# A minibinder against a gamma-butyrobetaine hydroxylase-like domain

The target was a gamma-butyrobetaine hydroxylase-like N-terminal domain-containing protein from Chloroflexota.

Target sequence: MSMTNKVRPTHVTADRERRVVIIQWSDGRECSYSFAGLRAVCPCVLCQGGHALMGRPADRLLLAKSQNDALNLDAATPVGSYAVQFAWNDGHDSGIYTWDYLYEAGL

Starting binder, 90 residues: QNLIYMTYKDLRKFSKKELKIYIKIVFEYNGIEKSEKFIDSMTDYIFEFMRNNKEPSKENVKKIAKKFGLTEDEMSYILGYPNFELTIKN

Predicted complex (target, then binder):
């Protein structure tokens, strides 16, 4: 079986008015992720509490329930073909979100 | 550094031997089965391409993918180059 069916984004929209990232996936799914949720599940070493806690799937409840009316997105930067880096207006910019991480989080 | 998480800039720093190892690992990770001769040919082509191009274009990705009978998504992965539209609204 070919691994060419690996899911990838086709369109990524960061909507700063609605404070969501909307991802159109190659399998036809559309997922919406609030900025507050994304910031709360940031996969970086500091947010995960150290290297031993890295690589875990996103906490979907935390993603869905997080609220932060002051949080907004300063920048989004592709990282190779495999991830996106978000820079938040709280100064945090160390999170590299792989597409695998985001896809699973949006299920 | 995990080799499946390379950017185009990272790959431009590779020797031809390192690039071949990388391509083999990416093929294994993605279930792409190709002969050693195919991999050597693609490695030579991509190595020379990267020597001459600081950044690929979407058109480059399309042409290289077609040349080697791979999908654009597969070639984007190999080149460490994004193959999606990114829009930041307001």
């Amino acid at each position: 079986m070919s691994m060419t069916n690996k899911v990838r984004p086709t369109h990524v929209t960061a909507d700063r008015e609605r404070r969501v990232v909307i991802i159109q996936w190659s399998d036809g799914r559309e997922c919406s992720y609030s900025f507050a949720g994304l910031r709360a599940v940031c996969p970086c070493v500091l947010c995960q509490g150290g290297h031993a806690l890295m690589g875990r799937p996103a906490d979907r409840l935390l993603l869905a329930k997080s609220q932060n009316d002051a949080l907004n997105l300063d920048a989004a930067t592709p990282v190779g073909s495999y991830a996106v880096q978000f820079a938040w207006n709280d100064g945090h910019d160390s999170g590299i979100y792989t597409w695998d991480y985001l896809y699973e989080a949006g299920l | 550094q995990n080799l499946i998480y390379m950017t185009y800039k990272d790959l431009r720093k590779f020797s031809k031997k390192e690039l071949k190892i990388y391509i083999k690992i990416v093929f294994e990770y993605n279930g792409i089965e190709k002969s050693e001769k195919f991999i050597d040919s693609m490695t030579d082509y991509i190595f020379e391409f990267m020597r001459n191009n600081k950044e690929p274009s979407k058109e480059n990705v399309k042409k290289i993918a077609k040349k080697f009978g791979l999908t654009e998504d597969e070639m984007s992965y190999i080149l460490g180059y994004p193959n999606f539209e990114l829009t930041i609204k307001n």

The site comprised the target's N-terminal tail, the strand from Thr10 to Asp15, and an adjoining surface formed by Ala76 to Val84 and Thr98 to Asp100. The starting binder paired its C-terminal strand, Glu85 to Lys89, with that target strand through backbone hydrogen bonds, while its second helix lay beside the tail.

All structures and outcomes described here were predicted by computation, and none was measured. Each candidate was made from the best design so far, called the reference, and compared with it.

## 1. Y5R, G80S and F84E

The predicted effect of Y5R, G80S and F84E together was strongly negative. In the reference, binder Tyr5 lay against target Tyr82 and Thr98, and binder Gly80 grazed target Gly80 and Ser81. Binder Phe84 sat among target Pro9, Thr10, Val12, Pro78 and Trp99.

The candidate could not be placed reliably on the target. A carboxylate in the largely nonpolar surroundings of Phe84 was a plausible cause, although the mutations were not tested separately.

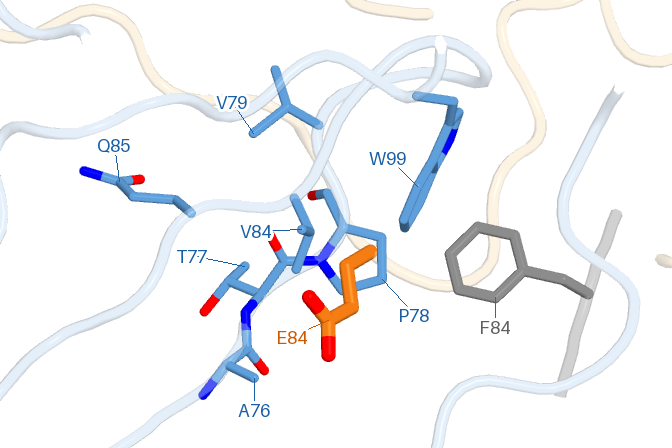
F84E, laid onto the earlier design's pose, with the old side chain gray, the new one orange and target residues, including Pro78, Val79 and Trp99, blue. Only one of the repeated predictions is pictured each time, with dashes for its possible hydrogen bonds; the text counts only contacts that most of the models share.

## 2. D73Q

D73Q ranked lower than the reference. Asp73, in the binder's fifth helix, had no persistent partner on the target, and the candidate's placement was uncertain. Losing a negative charge near target Lys6 and Arg8 may have mattered, but the reference's contacts did not establish this.

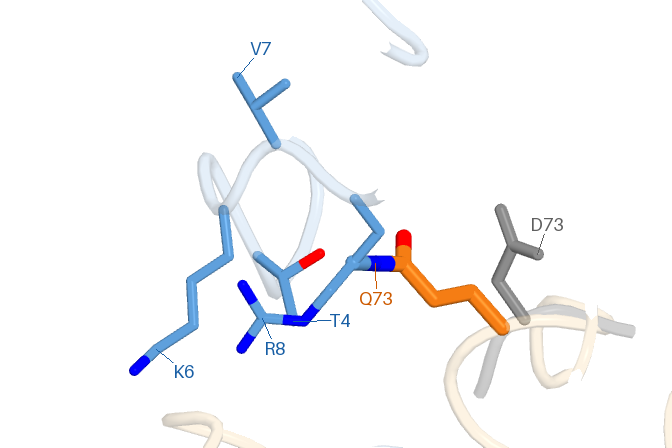
D73Q with target Thr4, Lys6, Val7 and Arg8.

## 3. F14M

F14M was predicted to be harmful. Phe14 belonged to a binder loop away from the interface, yet the methionine variant had no dependable binding geometry. Contacts with the target did not explain this, though the ring may have supported the binder's own fold.

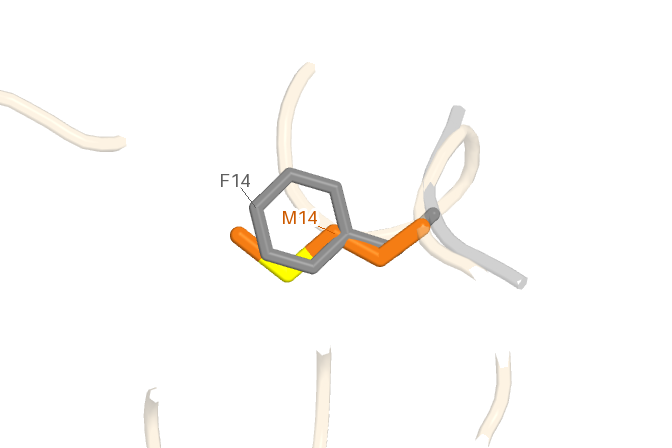
F14M, with no target residue near enough to be drawn.

## 4. I4H, Y81L and T87R

The candidate carrying I4H, Y81L and T87R was a better predicted binder and became the reference. Before and after, binder loop residue 4 only brushed target Tyr82, and loop residue 81 only brushed target Gly80 and Ser81. In the binder's strand, Arg87 kept the backbone hydrogen bonds that threonine had made to target Val12 and Ala14.

The visible gains lay elsewhere: binder Phe27 and Ile32 closed onto target Met3, and binder Asn30 hydrogen-bonded to its backbone. A better grip on the tail may have contributed, but no single mutation could be credited.

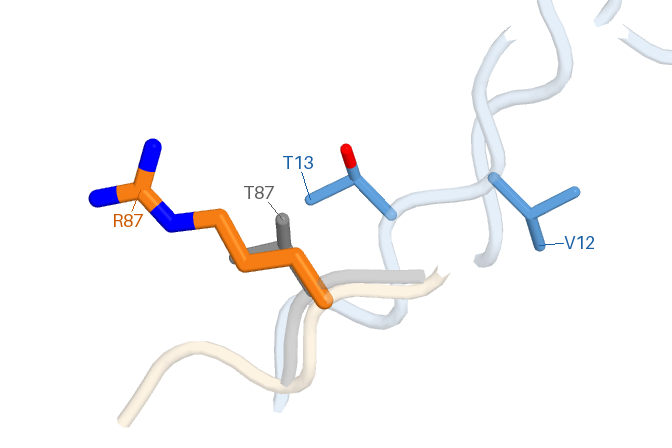
T87R beside target Val12 and Thr13.

## 5. I88V and K89I

I88V with K89I ranked higher, and both were carried forward. Binder Ile88 had touched target Arg16, Ala75 and Ala76, whereas the smaller valine rested against Ala14 and Arg16. Binder Ile89 lost the lysine's salt bridge to target Asp15 but kept contact with Thr13 and Asp15, along with the backbone bonds to Ala14 and Arg16. Binder Thr7 also gained contact with target Gly80.

The salt bridge was thus dispensable in this pairing. Beta-branched residues favor extended backbones, so the new pair may have steadied the strand.

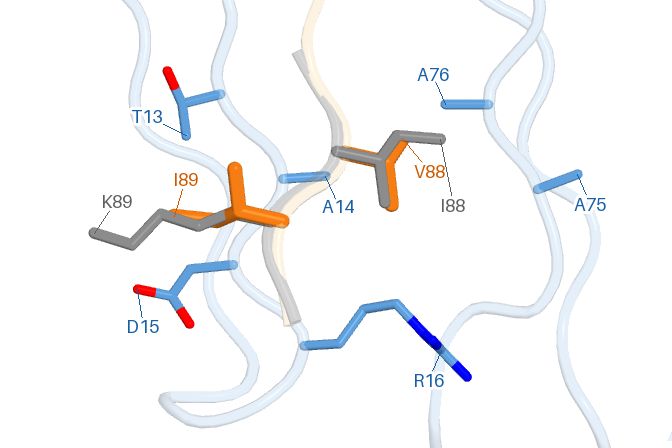
I88V and K89I with target Thr13 to Arg16, Ala75 and Ala76.

## 6. V26T

V26T was predicted to be helpful and joined the reference. In the binder's second helix, valine and threonine alike made only glancing contact with target Met3. That methionine lost its hydrogen bond from binder Asn30 and its contact with binder Leu70. The contacts therefore did not account for the benefit of exchanging a methyl group for a hydroxyl.

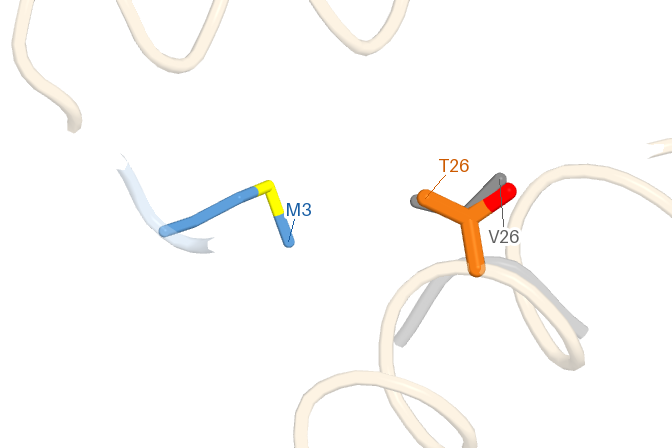
V26T near target Met3.

## 7. S76Y

S76Y was inferior by the score and was dropped. Ser76, in the binder's fifth helix, had made no lasting contact, and the tyrosine just reached target Ser81. Binder Phe84 exchanged target Ser81 for Val12, binder Asp73 met target Thr4, and binder Tyr5 gained a backbone hydrogen bond with target Tyr82. These shifts, mostly gains, offered no clear reason for the decline.

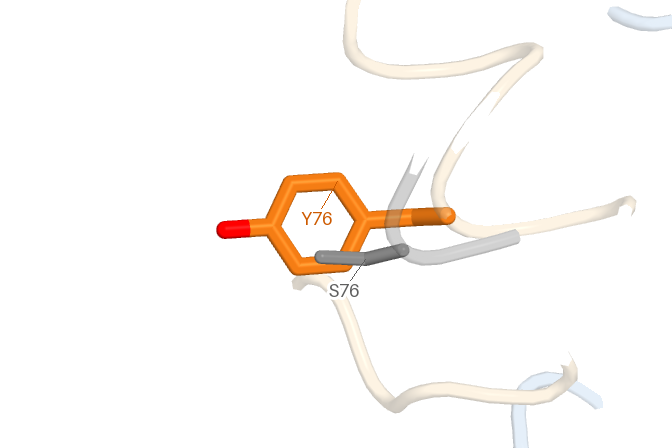
S76Y, with no target residue within drawing distance.

## 8. F27M and R87M

Combining F27M with R87M gave a much poorer predicted binder. Binder Met27 did not maintain the phenylalanine's contact with target Met3, and binder Ile32 and Ile78 lost theirs too. Binder Met87 preserved the strand pairing but lacked the hydrogen bond and packing that Arg87 now made with target Thr13. Either set of losses could have been responsible.

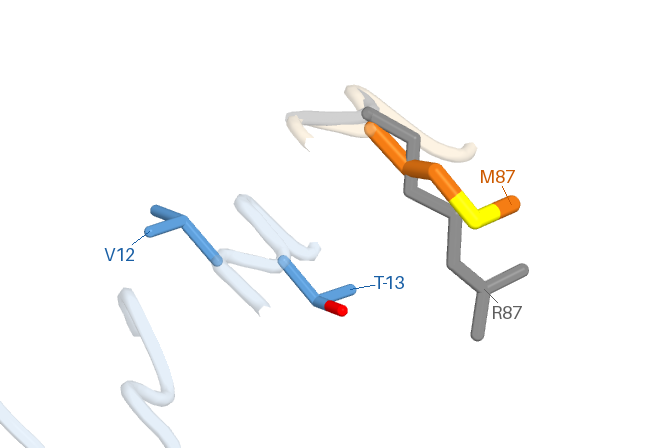
R87M beside target Val12 and Thr13.

## 9. N30L, M42L and R87T

With N30L, M42L and R87T, the design ranked far lower. Binder Leu30 touched target Met3 as asparagine had, and position 42, in the binder's third helix, stayed out of the interface. Binder Thr87 kept the backbone pairing but traded the contacts with target Thr13 for a hydrogen bond to His11.

Binder Phe27, Ile32 and Ile78 all came away from target Met3. As in candidate 8, contacts at Met3 and Thr13 were lost together, so their contributions could not be separated.

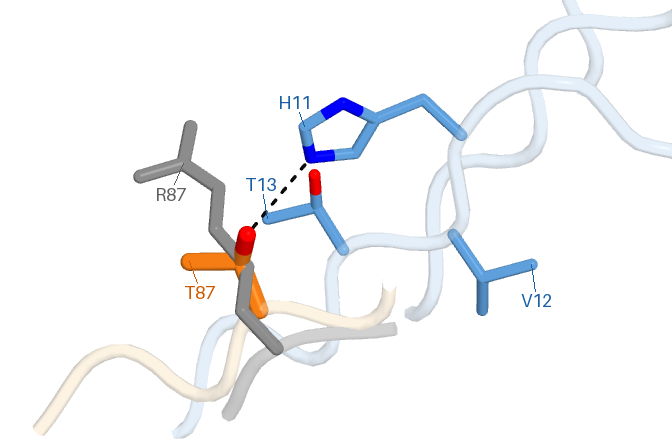
R87T with target His11, Val12 and Thr13.

## 10. L81R

L81R alone was predicted to be very harmful. Binder Leu81 had only skimmed target Gly80 and Ser81, yet with arginine no trustworthy arrangement of the complex emerged. So slight a contact hardly explained the result. Leucine may instead have helped to organize the loop leading into the binder's strand.

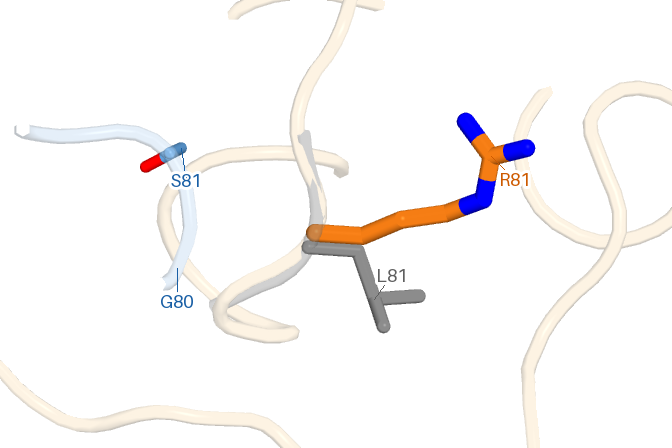
L81R near target Gly80 and Ser81.

## 11. L81E and R87Q

L81E with R87Q had a strongly negative predicted effect. Binder Glu81 remained at the fringe of target Gly80 and Ser81. Binder Gln87 retained the backbone pairing and the contacts with target Thr13, and added a hydrogen bond to His11.

No lost contact explained the decline. Given L81R, a charge at position 81 was a reasonable suspect, although removal of the arginine at 87 could also have counted.

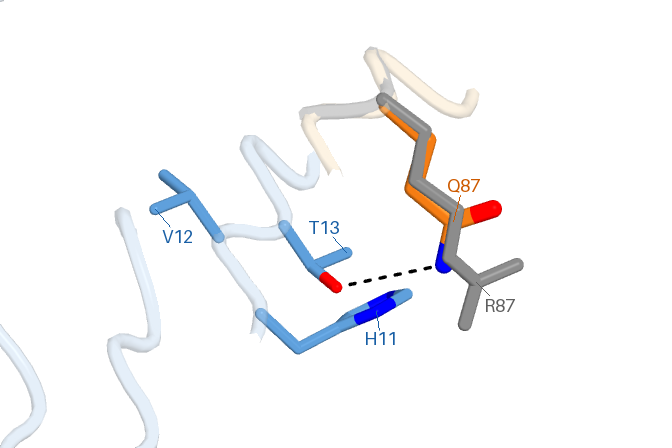
R87Q with target His11, Val12 and Thr13.

## 12. R87P

R87P was far inferior by the score. Binder Arg87 had bonded through its backbone to target Val12 and Ala14, whereas the proline variant could not be positioned with confidence. Proline lacks an amide hydrogen and restricts the backbone, so it probably disrupted the strand pairing.

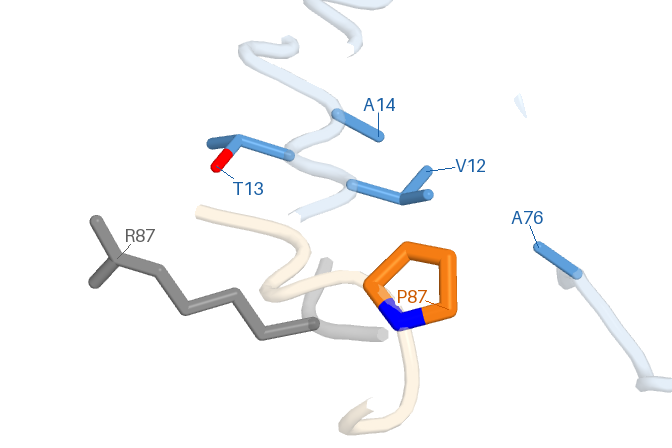
R87P with target Val12, Thr13, Ala14 and Ala76.

## 13. L81K

L81K ranked far below the reference. The leucine's marginal contact with target Gly80 and Ser81 gave way to an ill-defined complex. The parallel with arginine strengthened the inference that this binder loop position tolerated long, charged side chains poorly.

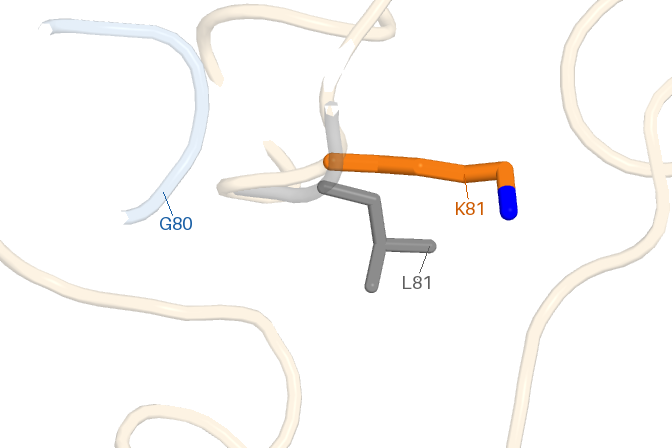
L81K near target Gly80.

## 14. N90H

N90H was predicted to be harmless, ranking about level with the reference, which was retained. The binder's terminal Asn90 had hydrogen-bonded to target Arg16. Histidine made a backbone hydrogen bond there and also touched and hydrogen-bonded to target Glu17. At a chain end, such added polar contacts may do little more than replace those with water.

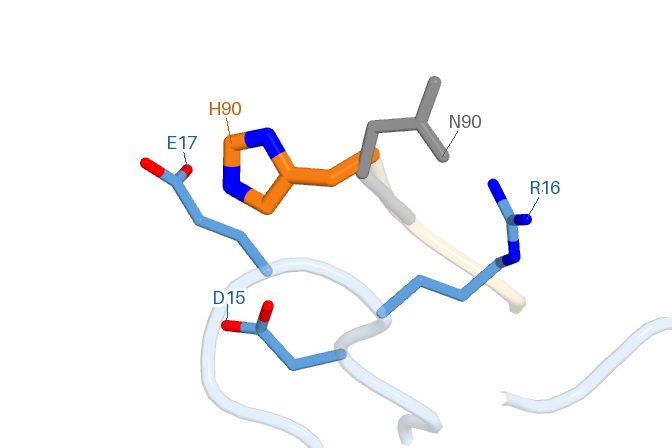
N90H with target Asp15, Arg16 and Glu17.

## 15. F27L, N30L and L81Y

F27L, N30L and L81Y produced a much poorer predicted binder. Binder Leu30 still met target Met3, but Leu27 did not, and binder Ile32 and Ile78 also lost hold of it. Binder Tyr81, like leucine, grazed target Gly80 and Ser81, while binder Pro82 gained contact with that glycine.

Both replacements of Phe27 had thus coincided with looser packing around Met3. This suggested a role for the ring, though neither was tested alone.

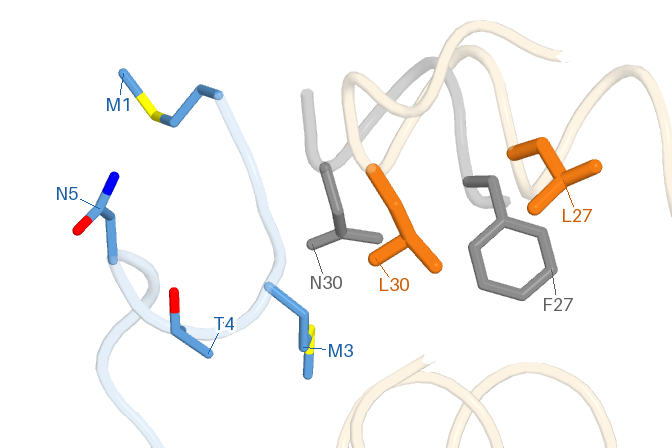
F27L and N30L with target Met1, Met3, Thr4 and Asn5.

## 16. P82D, N83L and I89Y

P82D, N83L and I89Y together were predicted to be severely harmful. In the reference, binder Pro82 rested on target Pro78, binder Asn83 made a backbone hydrogen bond with target Arg8, and binder Ile89 lay across target Thr13 and Asp15. The candidate's position was too uncertain for new contacts to be assigned. A less rigid loop or the loss of beta-branching in the strand might have been to blame.

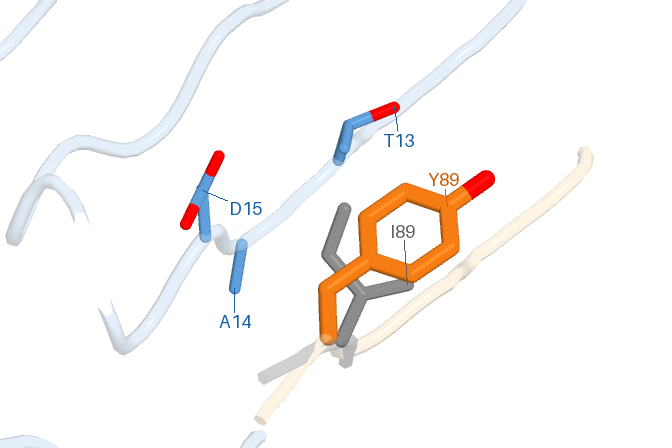
I89Y with target Thr13, Ala14 and Asp15.

## The resulting design and the target's preferences

The best design was candidate 6, carrying I4H, V26T, Y81L, T87R, I88V and K89I. It ranked far higher than the starting binder, and its interface was predicted with confidence.

Final sequence: QNLHYMTYKDLRKFSKKELKIYIKITFEYNGIEKSEKFIDSMTDYIFEFMRNNKEPSKENVKKIAKKFGLTEDEMSYILGLPNFELRVIN

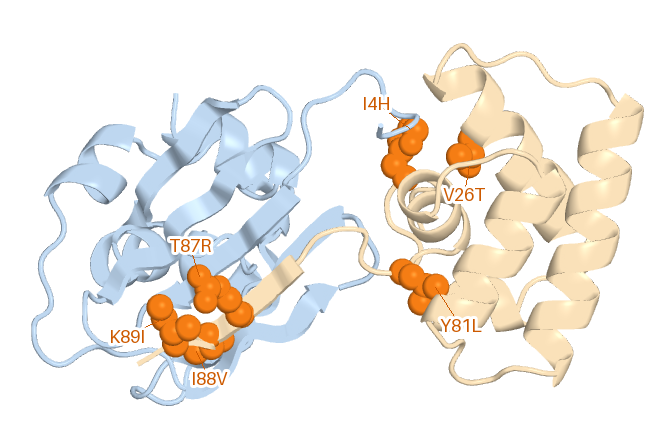
The whole final complex, with the target pale blue, the binder pale orange and side chains that differ from the start as orange spheres.

The predictions favored a binder strand at positions 85 to 89, paired by its backbone with target Thr10, Val12, Ala14 and Arg16. The preferred version placed Arg87 against target Thr13, followed by the beta-branched Val88 and Ile89. Alongside, the binder's nonpolar Pro82, Phe84 and Leu86 covered the patch around target Pro78, with the phenyl ring reaching Trp99, and binder Tyr5 lay against target Tyr82 and Thr98.

They also favored a largely hydrophobic cradle for target Met3, formed by binder Phe27, Asn30, Ile32, Glu74, Tyr77 and Ile78. Elsewhere in the binder, they preferred threonine at 26, leucine at 81, phenylalanine at 14 and aspartate at 73, which formed a salt bridge with target Arg8 in the final model.

Single mutations argued against proline at binder position 87, positive charge at 81 and tyrosine at 76. Combined mutations argued, less directly, against acidic residues at 81, 82 or 84, and against changes that loosened the packing around target Met3.